Minibinder variants against dephosphorylated heptaprenylglyceryl phosphate O-acetyltransferase

A tryptophan, with its broad indole ring, was the most distinctive residue of the mostly helical site on the target, dephosphorylated heptaprenylglyceryl phosphate O-acetyltransferase. The binder was an 82-residue minibinder. All structures and binding outcomes here were a prediction model's presumably reasonable guesses, and none was measured.

Target sequence: MARRTDRYHVGTTNPLWHMYRTVSFFKVMWCFSIITIGRFSPSLRFKNAMYRTCLRMKIGDRTALALMVMPDTMFPERISIGSNTIIGFNTTILCHEYLTTEYRIGNVTIGSDVLIGANVTILPGVTIGDGAVIGAGSVVHRDILPNERVSSQPLRRHEM

Starting binder sequence: SDDDDLSPEEKWMAAVLGLLLSATDIFGDEKMTFDVAKEFSKEMSPKSAIREAKRFLKKAKNPNIRAVVRDFLREEYGVEAN

A model of the two together, with the target as the first chain:
């Protein structure tokens, strides 16, 4: 199932060389600065306050963003997270994809009471339902149903 | 005499509030200034919030931003500030 993204084709030069035609330089520098402060912050409640006001992220009550969590640096306002959700260490939430011949922009919606493990990558245009559990190291490239438990790569046992 | 009995978290919060208010002063973003003040006040003690707002007013240059912070102090805490 395709993710819900707006797709924009470009000419022969990849869109990163013209990224400031799609988003203001000032906005990117602002978002990057706020995220840099926030991702090293150990204070959960103050991080949420800063992200809600300065990045316009929708973050519900009691949601915990661990250290090194990386919200989208171009369109953090497209991120919505419910209440009492845990986003694990070093997880990245993307609302943009710049490819060689196109770029894509989409929202990310994460429900309430969700557990997202460490080092997860969430791609643009997905919805993660309430109560879902996402295993560490996963790449979320589709919608996740409420209370669904998923991981991308299970541990392999090597025979002796 | 012991006015600064802030926990490490409260000190960090105060520093961040000061930084953000100074940034909004430079940008002239009145809405962001109000939103920062209001949201941070929910998470800070009144004493800490008032102190940081007053410190900001000593340095702030944009009259519209100063007015937002001054009005916020009056409305939320009943505090008059220059």
């Amino acid at each position: 199932m395709a993710r819900r993204t707006d797709r924009y084709h470009v000419g022969t030069t990849n869109p990163l060389w013209h990224m400031y035609r799609t988003v203001s330089f000032f906005k990117v520098m602002w978002c990057f600065s706020i995220i840099t402060i926030g991702r090293f912050s150990p204070s959960l409640r103050f991080k949420n306050a800063m992200y809600r006001t300065c990045l316009r992220m929708k973050i519900g009550d009691r949601t915990a963003l661990a250290l090194m969590v990386m919200p989208d640096t171009m369109f953090p306002e497209r991120i919505s997270i419910g209440s009492n959700t845990i986003i694990g260490f070093n997880t990245t939430i993307l609302c943009h994809e710049y490819l060689t011949t196109e770029y894509r922009i989409g929202n990310v919606t994460i429900g309430s009471d969700v557990l997202i493990g460490a080092n997860v990558t969430i791609l643009p245009g997905v919805t993660i339902g309430d109560g879902a559990v996402i295993g560490a190291g996963s790449v979320v490239h589709r919608d996740i149903l409420p209370n669904e438990r998923v991981s991308s790569q299970p541990l392999r046992r090597h025979e002796m | 005499s012991d006015d600064d009995d802030l926990s490490p978290e409260e000190k960090w919060m105060a520093a961040v509030l000061g930084l953000l208010l100074s940034a909004t002063d430079i940008f002239g973003d009145e809405k962001m200034t109000f939103d920062v003040a209001k949201e941070f006040s929910k998470e800070m003690s009144p004493k800490s919030a008032i102190r940081e707002a007053k410190r900001f007013l000593k340095k702030a240059k944009n009259p519209n931003i100063r007015a937002v912070v001054r009005d916020f102090l009056r409305e939320e805490y009943g505090v008059e500030a220059n």

Each round made substitutions in the working design, meaning the best binder so far, and was judged against it. The starting binder could not be placed on the target with confidence.

In round 1, the computed binding call for E9→L + A23→L was a loss. Both positions lay in binder helix 1, where one leucine removed a negative charge and the other added bulk. Neither design had a reliable pose, so contacts could not explain the result, and the two effects could not be separated.

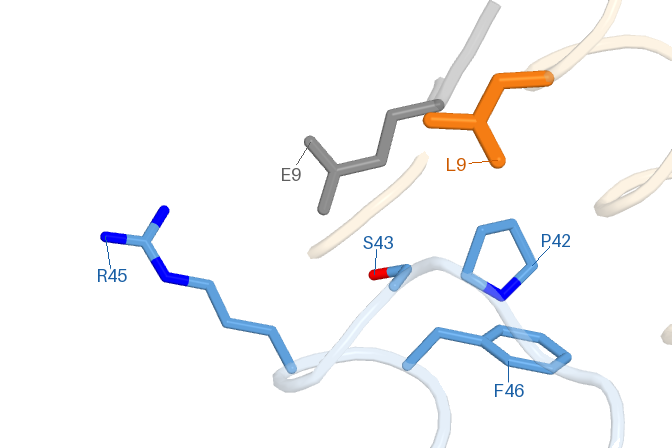
E9→L is shown with target P42, S43, R45 and F46, with the old side chain gray, the new one orange and the target residues blue. Throughout, dashed lines are the polar contacts of just the one model drawn; the text counts only contacts that most of the models share.

The prediction in round 2 was that L20→F weakened binding. An aromatic ring replaced a branched aliphatic side chain in helix 1. The binder's placement was uncertain before and after, which left no contacts to compare.

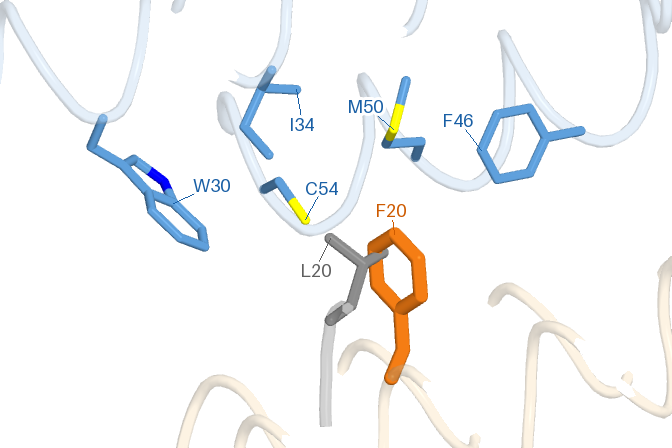
L20→F is shown with target W30, I34, F46, M50 and C54.

Benchmarked against the working design in round 3, D35→Y ranked lower for predicted binding. It exchanged a short acidic side chain in helix 2 for a large neutral ring, again without a dependable pose to interpret.

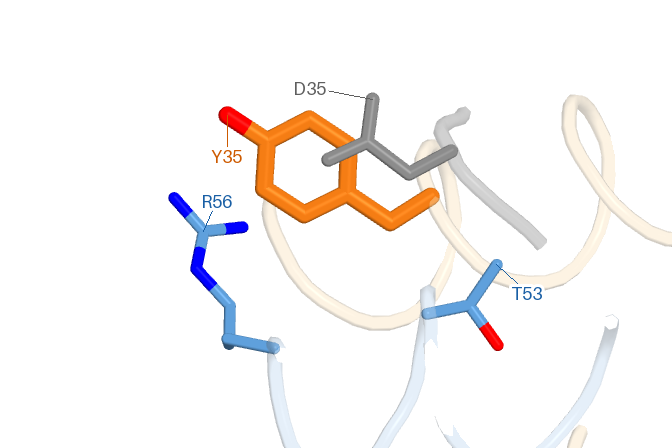
D35→Y is shown with target T53 and R56.

Modelled binding with E9→R worsened in round 4. Reversing this helix 1 charge may have been unfavorable near a site bearing several arginines, but no trustworthy pose supported that idea. The starting binder remained the working design.

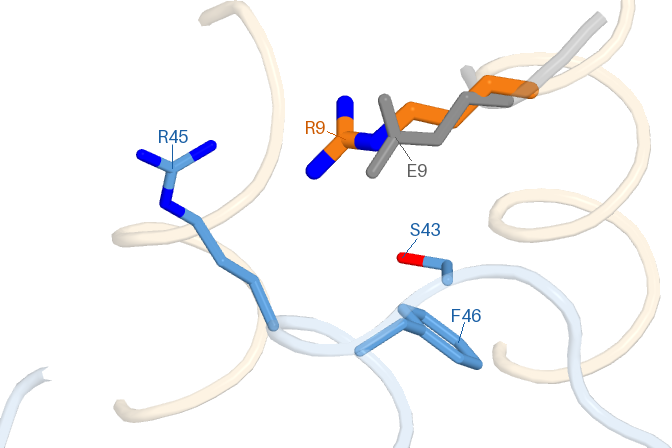
E9→R is shown with target S43, R45 and F46.

For the binder in complex with the target, F27→M in round 5 was predicted to enhance affinity. The binder now took a confident pose, with M27 of helix 1 resting against target W30. Methionine is flexible and its sulfur interacts well with aromatic rings, so it plausibly fitted the indole more easily than a rigid phenyl group did. The substitution was carried forward.

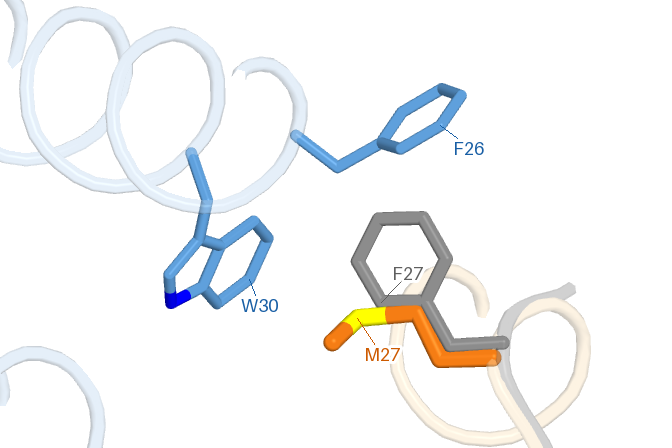
F27→M is shown with target F26 and W30.

Round 6 tried L20→F on this new background, and its affinity was estimated to be far lower than that of the working design. Binder L20 had nestled against target M50 and C54, whereas the variant had no reliable placement. Phenylalanine had now lost on both backgrounds, which suggested that this nonpolar spot had room for leucine but not for a wider, flat ring.

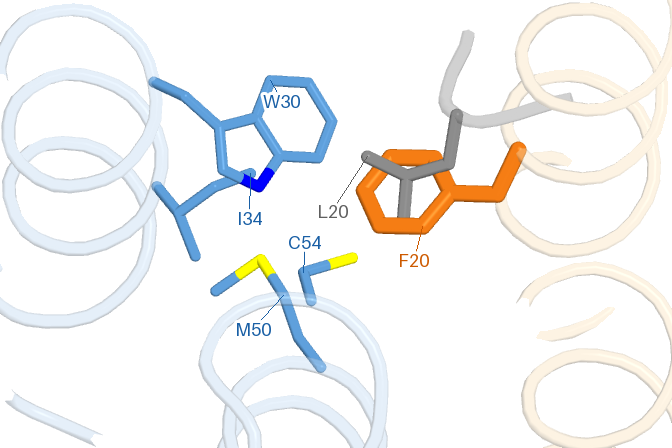
L20→F is shown with target W30, I34, M50 and C54.

In round 7, the computed binding call for Y77→F was a large loss. Binder Y77, in helix 4, had made no consistent contact with the target, yet removing its hydroxyl left the pose uncertain. Interface contacts did not explain this, though the hydroxyl may have supported the binder's own fold.

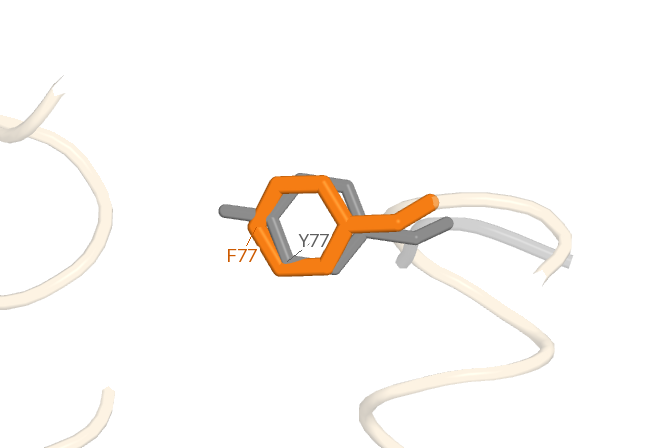
Y77→F is shown with the variant laid onto the earlier design's pose and no target residue close enough to draw.

The prediction in round 8 was that D35→Q greatly weakened binding. From helix 2, binder D35 had lain against target T53 and formed a salt bridge with target R56. Glutamine is longer and uncharged, and with it the binder could no longer be placed confidently. Either the added length or the missing charge could have been responsible.

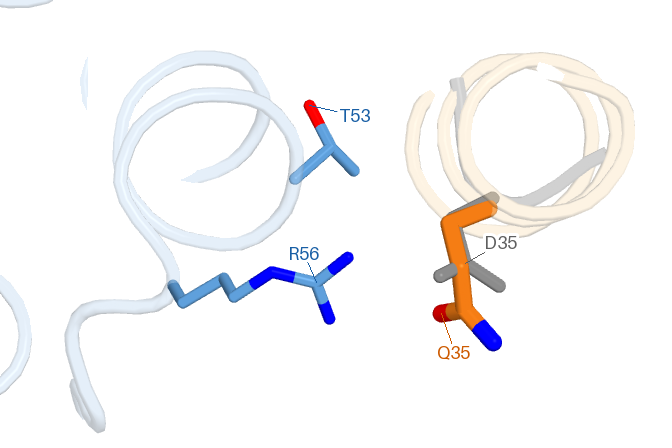
D35→Q is shown with target T53 and R56.

Set against the working design in round 9, D35→N ranked far lower for predicted binding, and the pose again became unreliable. Asparagine is nearly the same size and shape as aspartate, so this was a cleaner test of charge. With tyrosine, glutamine and asparagine all losing, the likeliest reading was that position 35 needed its carboxylate opposite target R56. The working design still carried only F27→M.

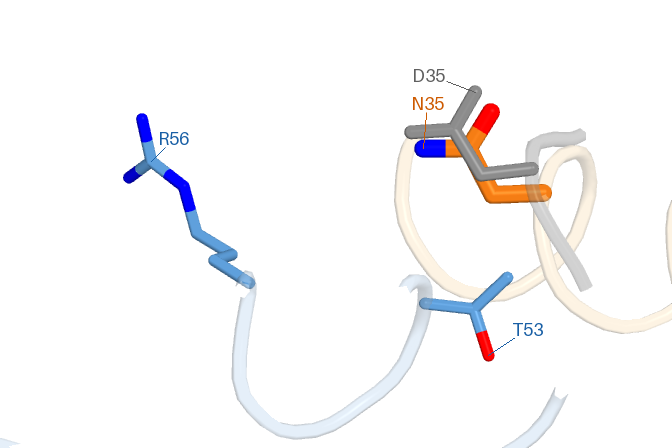
D35→N is shown with target T53 and R56.

Modelled binding with W12→V + V16→G improved greatly in round 10. In helix 1, binder W12 had touched target I37 and F46, and binder V16 had also leaned on F46. Afterwards V12 kept only the F46 contact and G16 just grazed that ring, while binder E9 and M13 gained contacts with target R45. The smaller side chains may have let this end of the helix settle closer to the target. Neither substitution was tested alone, and they were carried forward together.

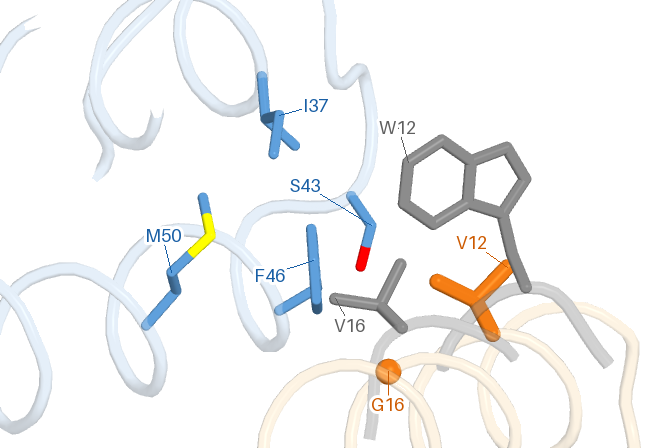
W12→V + V16→G is shown with target I37, S43, F46 and M50.

In the complex, M27→W + E43→D was predicted in round 11 to reduce affinity. Binder W27 reached target F26 as well as the W30 that methionine had touched. In helix 2, binder E43 had formed a salt bridge with target R45, and the shorter D43 touched that arginine without the bridge. The lost ion pair was a plausible cause, as was the return of a rigid ring at position 27, but the round could not tell them apart. Both were dropped.

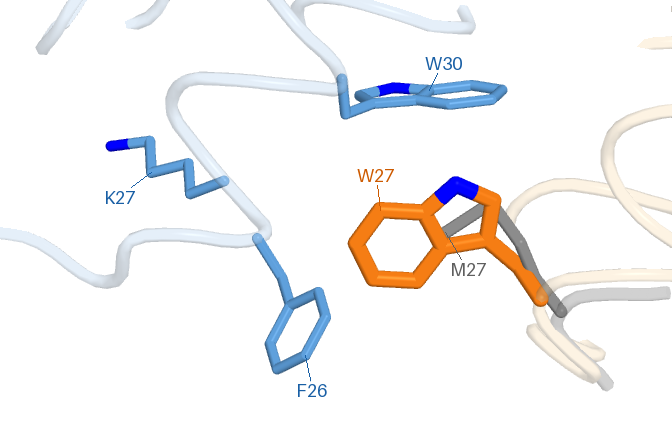
M27→W is shown with target F26, K27 and W30.

In round 12, the affinity of the A23→M variant was estimated to be higher than that of the working design. The alanine in helix 1 had touched only target W30, while methionine extended to target I37 too. The wider nonpolar contact apparently outweighed the loss of a salt bridge between binder E9 and target R45, and M23 was kept. Leucine here had been part of the losing pair in round 1, but was never tested alone.

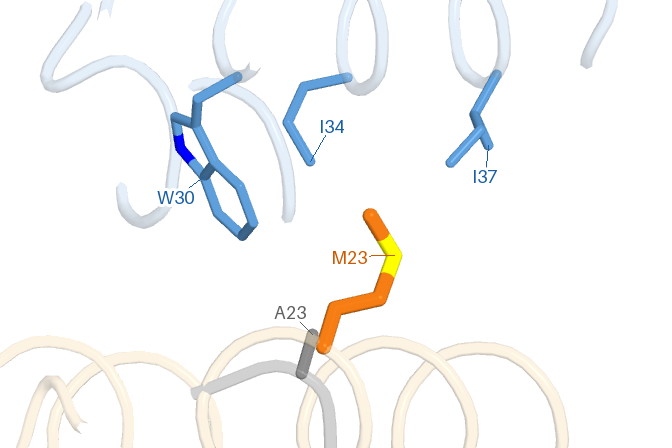
A23→M is shown with target W30, I34 and I37.

The computed binding call for K58→R in round 13 was essentially no change. Neither side chain at this helix 3 position held a lasting contact with the target, and the positive charge was conserved, so little effect was to be expected. The working design retained lysine.

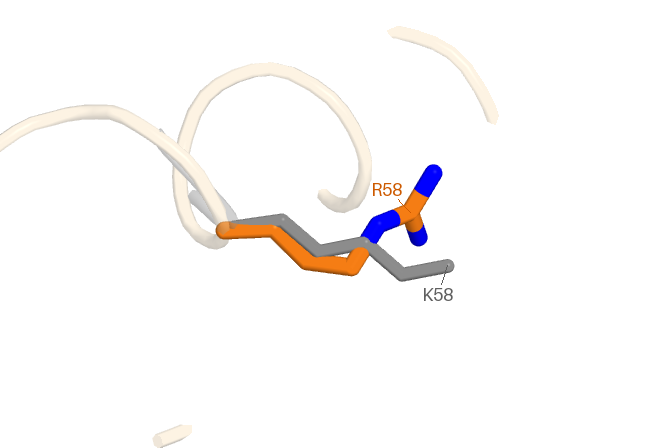
K58→R is shown with no target residue close enough to draw.

The prediction in round 14 was that F40→R sharply weakened binding. Binder F40, in helix 2, had sat against target F46, A49 and M50, and the variant lacked a dependable pose. Arginine would have brought a charged group onto a nonpolar patch, where shedding its water was probably too costly. Phenylalanine stayed.

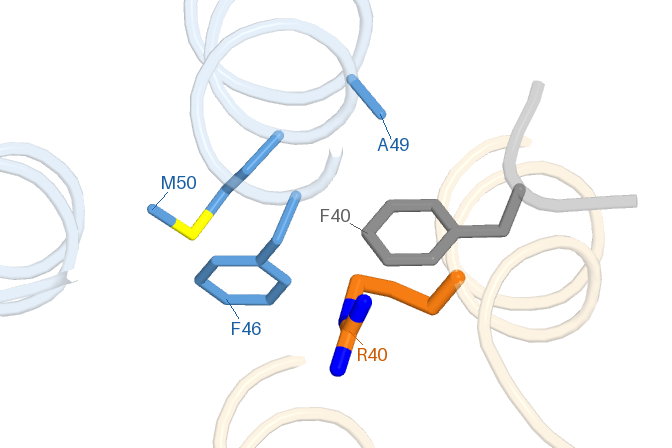
F40→R is shown with target F46, A49 and M50.

Compared with the working design in round 15, V12→H ranked about equally for predicted binding. Histidine kept valine's contact from helix 1 to target F46 and added a hydrogen bond to target S41, while binder E9 gained a contact with target S43. Such polar contacts may have done little more than replace interactions with water. Valine was retained.

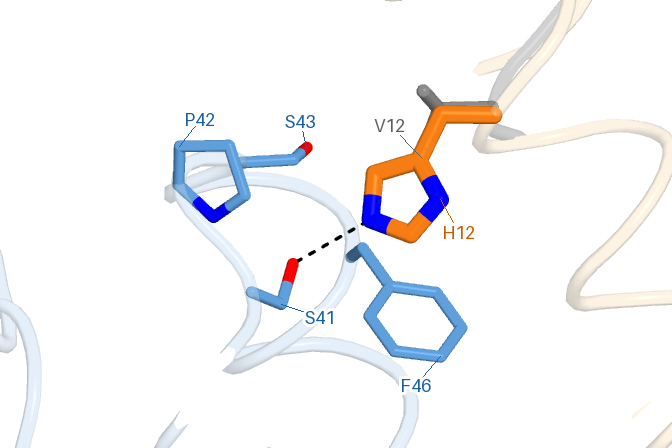
V12→H is shown with target S41, P42, S43 and F46.

Modelled binding with T24→L improved in round 16. Both side chains met target W30 from helix 1, and a hydrogen bond from binder E9 to target S43 was lost, so the contacts alone did not account for the gain. Leucine is more hydrophobic than threonine and better suited to a helix, and either property could have helped. It was carried forward.

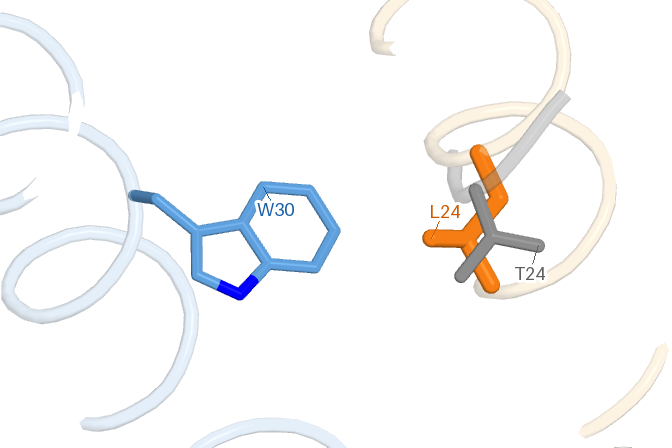
T24→L is shown with target W30.

The best design overall carried W12→V + V16→G + A23→M + T24→L + F27→M. It ranked far above the starting binder for predicted binding, and its interface was modelled with confidence.

Final binder sequence: SDDDDLSPEEKVMAAGLGLLLSMLDIMGDEKMTFDVAKEFSKEMSPKSAIREAKRFLKKAKNPNIRAVVRDFLREEYGVEAN

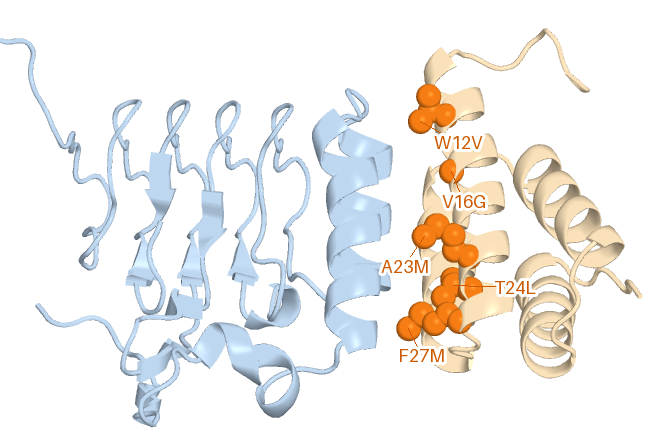
The whole final complex is shown with the target pale blue, the binder pale orange and the side chains that differ from the start as orange spheres.

The predictions favored a binder that covered the target's nonpolar patch with helices 1 and 2. Around target W30 they preferred flexible or aliphatic hydrophobic side chains, namely binder M23, L24 and M27, with M23 also reaching target I37 and the unvaried binder M32 touching target W30 and C54. They favored leucine at binder position 20 against target M50 and C54, and phenylalanine at position 40 against target F46, A49 and M50. Near target F46, which binder M13 also touched, a smaller pair at positions 12 and 16 did better, although histidine served about as well as valine at 12.

Beside that patch, the favored design matched the target's arginines with acids. Binder D35 paired with target R56, binder E39 with target R52, and binder E9 and E43 with target R45. The evidence was strongest for D35, since the E9 bridge came and went, E43 was changed only as part of a pair, and E39 was never varied. The predictions argued against neutralizing binder D35, placing a phenyl ring at position 20, putting arginine at 9 or 40, or removing the hydroxyl of binder Y77, even though that residue made no steady contact with the target.